Swaps in a minibinder against a DZANK-type domain-containing protein

The target is a DZANK-type domain-containing protein from Bacillota, and the sequence shown may be just one domain of it.

Target sequence: MIYDDGFAMDVNLRVTQCPKCGNEQFSNEAEFCRICGVSLYNLCEGEDIYDYNGKFDHHEEHKNSGNARFCEKCGRPTYFFKEAFLLPYDDVREEYVERYLKANPTAISGNTVMVLTGVSDDNDDLPF

Starting binder, 80 residues: SNLSRKERKRILREMIHQYRILIYNFWLEKQGMIAEYKAMMRNGASAEEIERLRKAYQRLKKNKKAALEMRRYLKELLAQ

Folding the sequences together gives this model.
Amino acid sequence: MIYDDGFAMDVNLRVTQCPKCGNEQFSNEAEFCRICGVSLYNLCEGEDIYDYNGKFDHHEEHKNSGNARFCEKCGRPTYFFKEAFLLPYDDVREEYVERYLKANPTAISGNTVMVLTGVSDDNDDLPF
Amino acid sequence: SNLSRKERKRILREMIHQYRILIYNFWLEKQGMIAEYKAMMRNGASAEEIERLRKAYQRLKKNKKAALEMRRYLKELLAQ
Repeated sequence: MIYDDGFAMDVNLRVTQCPKCGNEQFSNEAEFCRICGVSLYNLCEGEDIYDYNGKFDHHEEHKNSGNARFCEKCGRPTYFFKEAFLLPYDDVREEYVERYLKANPTAISGNTVMVLTGVSDDNDDLPF
Repeated sequence: SNLSRKERKRILREMIHQYRILIYNFWLEKQGMIAEYKAMMRNGASAEEIERLRKAYQRLKKNKKAALEMRRYLKELLAQ
């Protein structure tokens, strides 16, 4: 797994160590690090939920794993991604390919790495 | 250095976080360039406008690589 750069979580999806300052001392119900104030949960931006008349009903956020850049339920960005605790996925992928090719100097091209790992160089949103 | 091991590690973590913020801002800039390119394709942008965007994106990629390399270097120092 190339995206193993996330934060360890307990069974309630709370980090076991503060992603910013490294503090490990949390009260049982803590939602924020008492040293630096960051959230101990990787909540997504969430989505607004509307009733059948199209009127705003409530805002729904979701807890995510410690490596999630985008929410598995709604696709919106996560707190750990927006706070820059996690690199953008394409930068992680690029670094992985570079390390693989450096460690395997007989590899012919990044296509070989992509076929074996499913990792690609960049996306096609910009052709240049 | 003359700094305690704990203080050296604190400084390194802080520097690494600043580079992560910079890299995140490059990601935001890239999203803006993607939106601009899509608008250009809809509206029929000139070759000169497209070339300006291409050059801007090449500069972004160069600066991003430098930030990623510095972050990697700082992480190696932190592991010592």

All structures and binding outcomes here are computed predictions, and none has been measured in an experiment.

The first step makes three swaps in the starting binder: histidine in place of Ile23, and phenylalanine in place of both Leu53 and Leu68. The variant comes out far behind in the prediction. On the binder's first helix, His23 gives up isoleucine's packing against target Leu87 and Pro88 and hydrogen-bonds to target Asp91. On the second helix, Phe53 adds target Leu126 to its contact with Phe128, while Phe68 keeps target Leu87 but trades Asp91 for Glu95. Putting a polar ring beside a nonpolar patch may be costly, though no swap can be singled out. The starting binder remains the template, the best design so far, on which the next step builds.

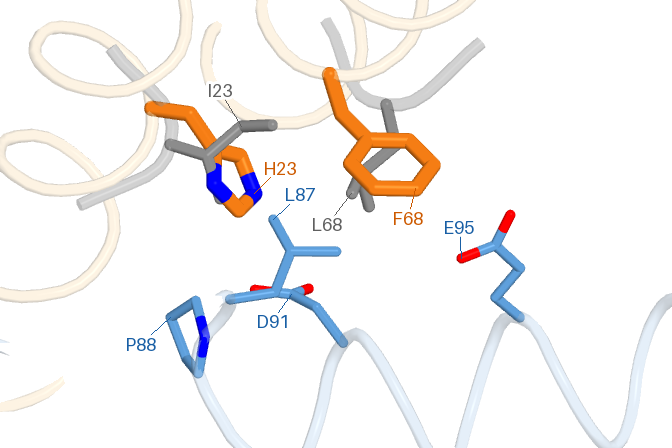
Histidine in place of Ile23 and phenylalanine in place of Leu68, with old side chains gray, new ones orange, and target Leu87, Pro88, Asp91 and Glu95 blue. These views use one predicted model apiece and draw its polar contacts as dashes; the description keeps to bonds found in a majority of the models.

The next step puts valine in place of Tyr57, on the second helix. Predicted binding is about the same. Valine packs against target Leu126 and Phe128 just as tyrosine does, which suggests that this end of the target chain can make do with a small nonpolar partner here. The template keeps Tyr57.

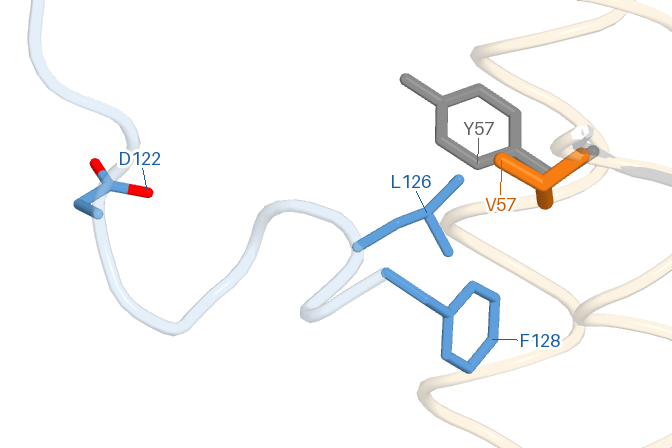
Valine in place of Tyr57, with target Asp122, Leu126 and Phe128.

Three swaps on the second helix follow: glutamate in place of both Lys64 and Lys65, and valine in place of Arg71. Together they are predicted to impair binding severely, and the binder no longer settles into a reliable position. In the template, these residues form salt bridges with target Asp91, Glu94 and Glu95, respectively, and Arg71 also rests on target Leu87. Removing three positive charges and adding two negative ones probably turns attraction to this acidic helix into repulsion. The swaps are dropped.

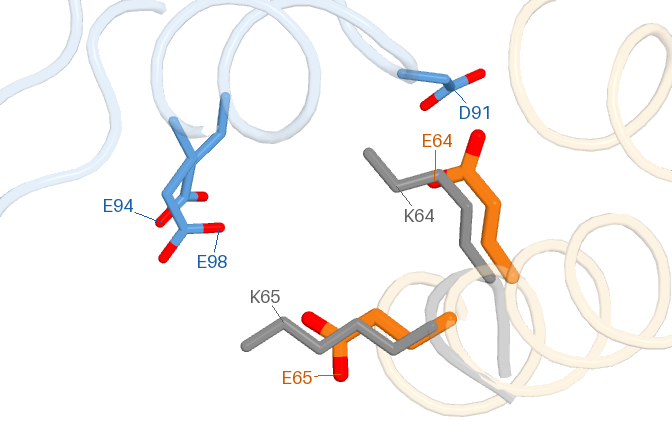
Glutamate in place of Lys64 and Lys65, with target Asp91, Glu94 and Glu98.

With leucine in place of Ile23, the design is a better predicted binder. Isoleucine touches target Leu87 and Pro88, whereas leucine touches only Leu87, and binder Leu68 loses its own contact with Leu87. These contacts do not explain the gain. Leucine keeps the site nonpolar and generally suits a helix better than the beta-branched isoleucine, which may help. This variant becomes the template.

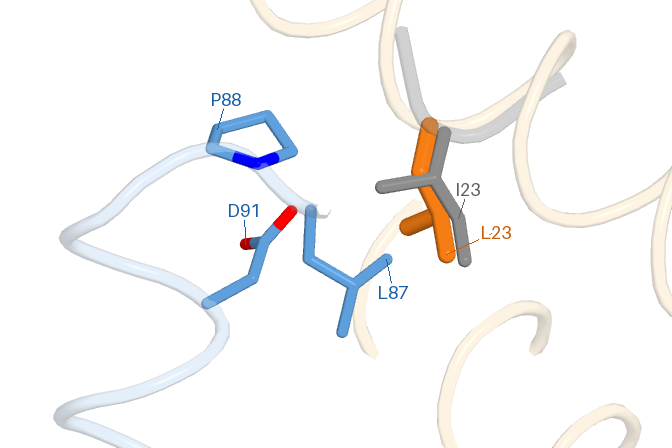
Leucine in place of Ile23, with target Leu87, Pro88 and Asp91.

The fifth step combines lysine in place of Arg13, lysine in place of Ile21 and aspartate in place of Ala47. The set is computed to be favorable. Binder positions 13 and 47 make no lasting contact with the target before or after. At position 21, isoleucine only grazes target Ala84, while lysine packs against it. That closer fit could contribute, as could effects on the binder's own helices, but the credit cannot be divided. All three swaps enter the template.

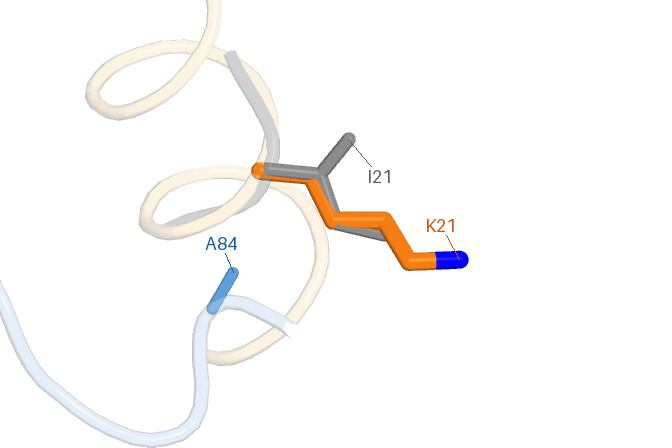
Lysine in place of Ile21, with target Ala84.

Leucine in place of Lys64 brings a large predicted loss, with no dependable arrangement of the two chains. In the current template, this lysine lies against target Asp91 and forms salt bridges with both Asp91 and Glu94. Leucine offers neither carboxylate a charge or a hydrogen bond. Since it is the only swap, the result points to Lys64 as an anchor on the acidic helix, and the lysine stays.

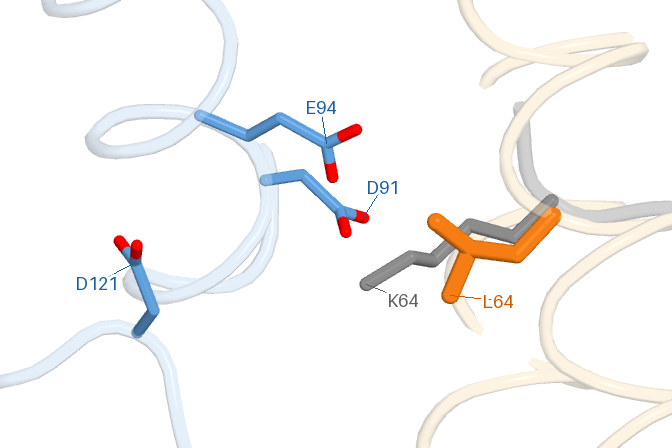
Leucine in place of Lys64, with target Asp91, Glu94 and Asp121.

On the first helix, the next step tries methionine in place of Lys21, lysine in place of Tyr24 and tyrosine in place of Lys30. This is a much poorer predicted binder, and its placement on the target is too uncertain to read new contacts. In the template, Lys21 packs against target Ala84, Tyr24 lies on target Phe81 and Lys82, and Lys30 pairs with target Asp90. Losing the aromatic packing or the salt bridge could each account for the result, as could bringing a positive charge near target Lys82. None of the swaps is kept.

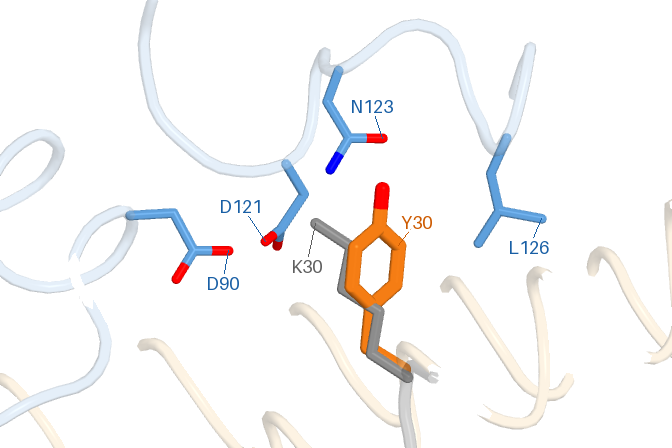
Tyrosine in place of Lys30, with the variant laid onto the template's pose and target Asp90, Asp121, Asn123 and Leu126 shown.

Glutamate in place of Asn25 leaves the prediction essentially level. Neither side chain makes steady contact with the target from this spot on the first helix, so the added charge presumably has little to attract or repel. Asn25 is retained.

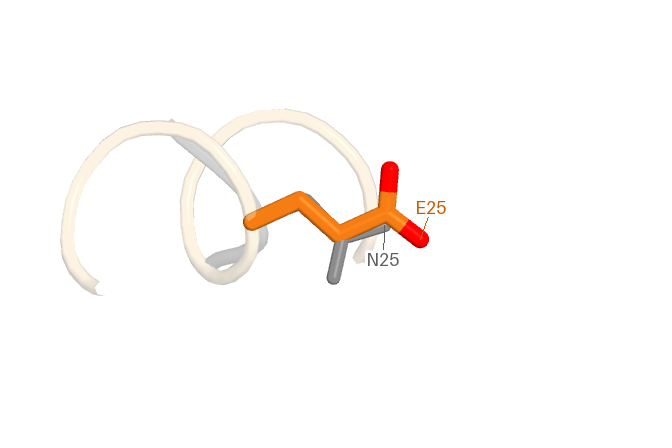
Glutamate in place of Asn25, with no target residue close enough to be drawn.

Phenylalanine in place of Tyr37, farther along the same helix, makes no real difference to predicted binding. Both rings pack against target Leu126, Pro127 and Phe128, so the hydroxyl appears dispensable. A hydrogen bond from binder Gln58 to the backbone of target Phe128 disappears without evident cost. The template is unchanged.

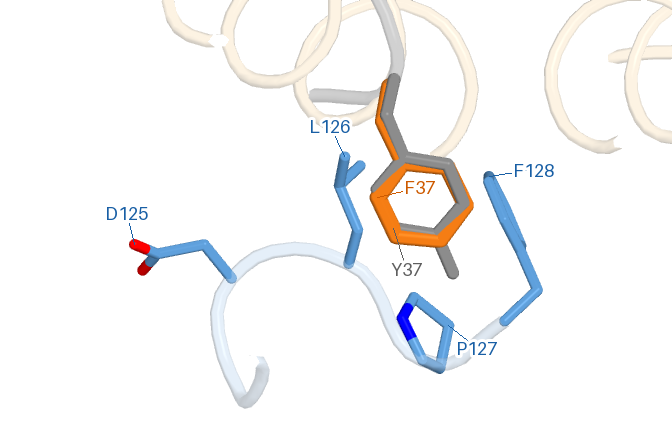
Phenylalanine in place of Tyr37, with target Asp125, Leu126, Pro127 and Phe128.

The tenth step, tyrosine in place of Leu68, is computed to be strongly unfavorable. Leucine sits against target Asp91 and Glu95. Tyrosine keeps both, reaches target Glu94 and Glu98, and hydrogen-bonds to Glu98 and to the backbone of Glu95. Meanwhile, binder Leu23 comes away from target Leu87, and the salt bridges from binder Lys64 to target Glu94 and from binder Arg72 to target Glu95 break. The larger ring seems to make its contacts at its neighbors' expense, a reading consistent with the first step, which includes phenylalanine here. Leu68 stays.

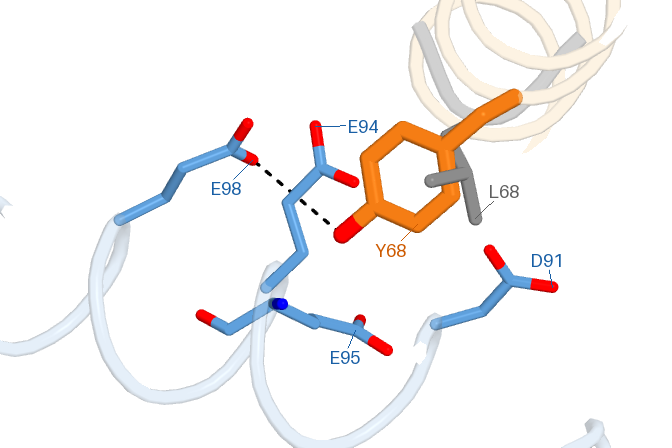
Tyrosine in place of Leu68, with target Asp91, Glu94, Glu95 and Glu98.

With lysine in place of Ile34, on the first helix, the design comes out neither ahead nor behind in the prediction. Lysine preserves the packing against target Asp125 and Leu126 and adds a salt bridge to Asp125. Its carbon chain can evidently stand in for isoleucine, while the charge pair may earn little more than it costs to shed water. The swap is not carried forward.

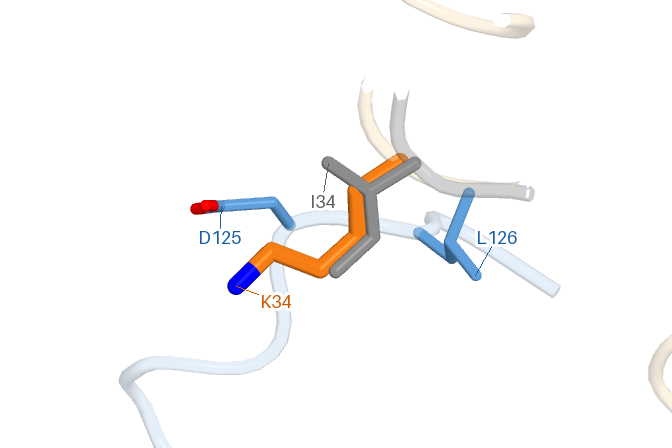
Lysine in place of Ile34, with target Asp125 and Leu126.

Arginine in place of Lys64 is neutral for predicted binding. It maintains the salt bridges to target Asp91 and Glu94 and exchanges lysine's packing on Asp91 for a hydrogen bond to the backbone of target Asp90. Binder Arg72 loses its bridge to target Glu95. Set beside the leucine result, this suggests that positive charge matters more here than the exact shape carrying it. The template retains lysine.

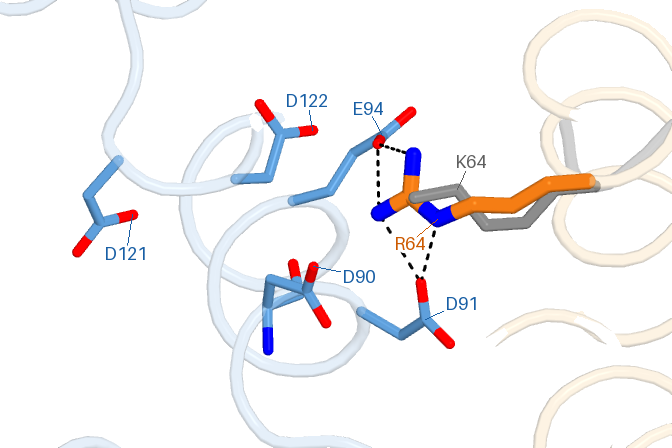
Arginine in place of Lys64, with target Asp90, Asp91, Glu94, Asp121 and Asp122.

Valine in place of Tyr37 also yields a comparable predicted binder. Despite its small size, valine still reaches target Leu126, Pro127 and Phe128, and the Gln58 hydrogen bond again goes missing on the binder's second helix. With tyrosine, phenylalanine and valine performing alike, nonpolar contact seems sufficient and a ring optional. Tyr37 remains.

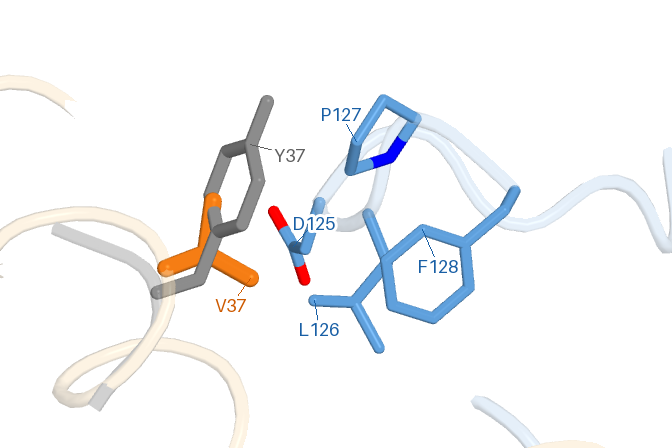
Valine in place of Tyr37, with target Asp125, Leu126, Pro127 and Phe128.

Glutamine in place of Arg20, on the first helix, is predicted to improve binding. Both residues hydrogen-bond to the backbone of target Ala84 and pack against Ala84 and Leu87, a job that needs no charge. Nearby, binder His17 gains a hydrogen bond to the backbone of target Glu83. Other shifts look less helpful: binder Glu69 approaches the like-charged target Glu98, and the binder loses the Gln58 hydrogen bond and the Arg72 salt bridge. A shorter, neutral side chain may fit this largely nonpolar loop better, although the contacts leave the cause open. Gln20 joins the template.

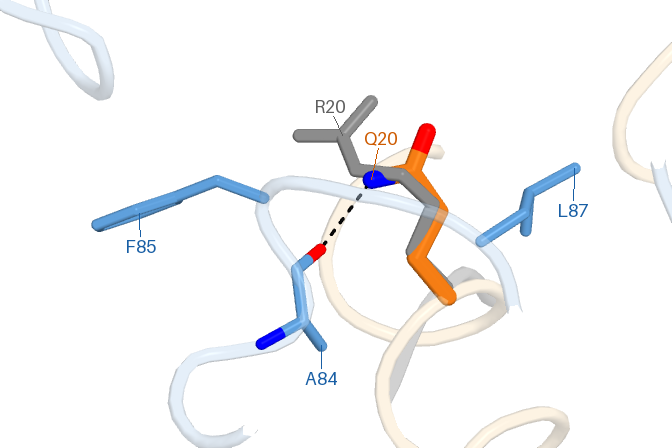
Glutamine in place of Arg20, with target Ala84, Phe85 and Leu87.

Lysine in place of Arg54, on the second helix, leaves predicted binding much as it is. Either residue packs against target Phe128, and both offer a long carbon chain with a positive tip, so arginine's guanidinium group seems to add nothing special. The template keeps Arg54.

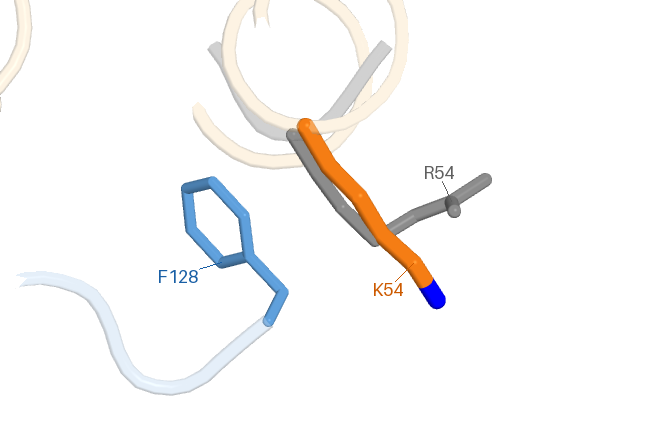
Lysine in place of Arg54, with target Phe128.

For leucine in place of Met33, the computed outcome is a tie. Both nonpolar side chains merely brush target Leu126 from the first helix, probably too lightly for their shapes to matter. The swap is not adopted.

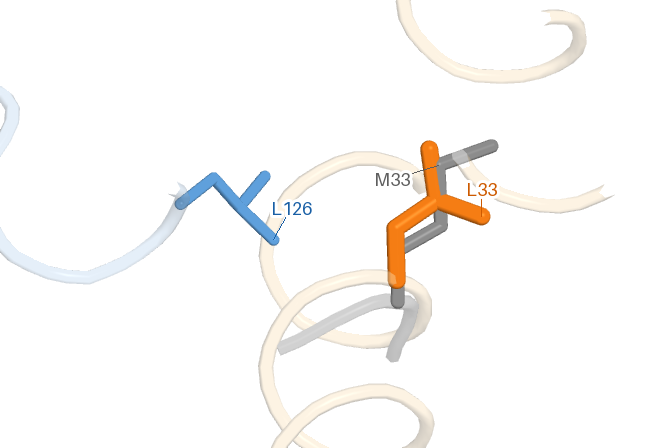
Leucine in place of Met33, with target Leu126.

Another step brings together phenylalanine in place of Leu23, threonine in place of Ile34 and glutamine in place of Lys64. The predicted loss is large. Phe23 spreads beyond target Leu87 to Pro88 and Asp91, but Thr34 no longer holds target Asp125 and Leu126, and Gln64 loses its contacts with target Asp91 and Glu94. Binder Leu68 also parts from target Glu95. The missing charge at position 64 is a plausible cause, given the earlier leucine and arginine results, though the other swaps may contribute. The template stands.

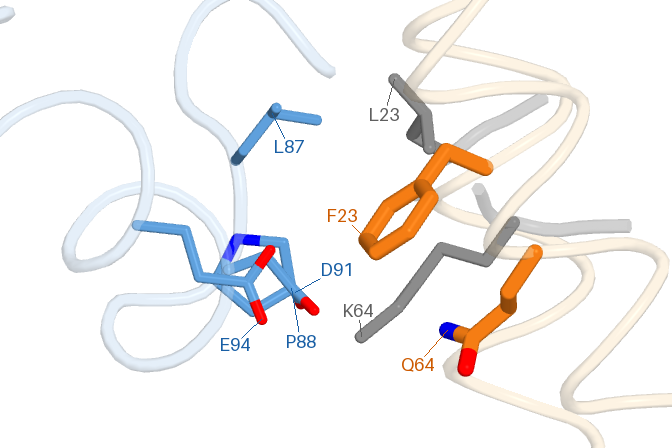
Phenylalanine in place of Leu23 and glutamine in place of Lys64, with target Leu87, Pro88, Asp91 and Glu94.

The best design overall is that template, which differs from the start by Lys13, Gln20, Lys21, Leu23 and Asp47. It is a far better predicted binder than the starting design, and its interface is modelled with confidence.

Final binder: SNLSRKERKRILKEMIHQYQKLLYNFWLEKQGMIAEYKAMMRNGASDEEIERLRKAYQRLKKNKKAALEMRRYLKELLAQ

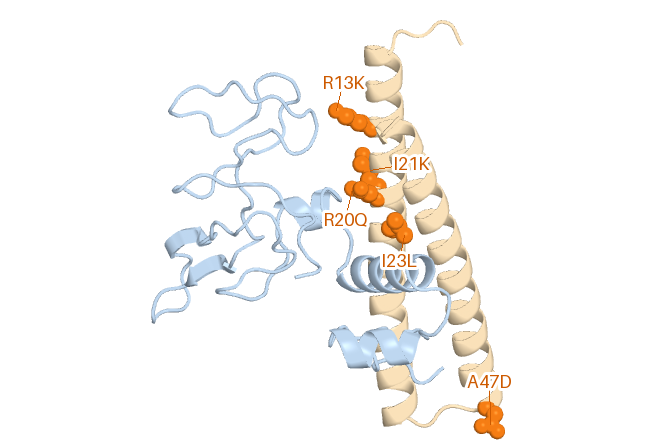
The whole final complex, with the target pale blue, the binder pale orange and the side chains that differ from the start as orange spheres.

Along the target's acidic helix, the predictions favor positive charge and modest bulk. Binder position 64 is the clearest case, needing lysine or arginine to pair with target Asp91 and Glu94. Binder Lys30 and Arg71 add salt bridges to target Asp90 and Glu95, though neither is swapped alone. Binder position 68 does better with leucine than with tyrosine.

Around target Phe81 to Pro88, the predictions favor leucine at binder position 23 and a neutral hydrogen-bond donor, glutamine, at position 20. Binder His17 and Lys21 pack against target Ala84. Binder Tyr24 and Trp27 share target Phe81, with Trp27 also covering target Phe70 and Pro88, and both rings are reasonable to preserve, although their separate contributions are untested. The target's tail, Asp125 to Phe128, is more forgiving: it accepts aromatic residues or valine at binder positions 37 and 57, isoleucine or lysine at 34, and arginine or lysine at 54.

What the predictions argue against is removing or reversing the positive charge facing the acidic helix, and putting a large ring at position 68. Rings at position 23 also deserve caution, though they appear only alongside other swaps. Extra contacts from one side chain are a poor guide on this target, especially when its neighbors lose theirs.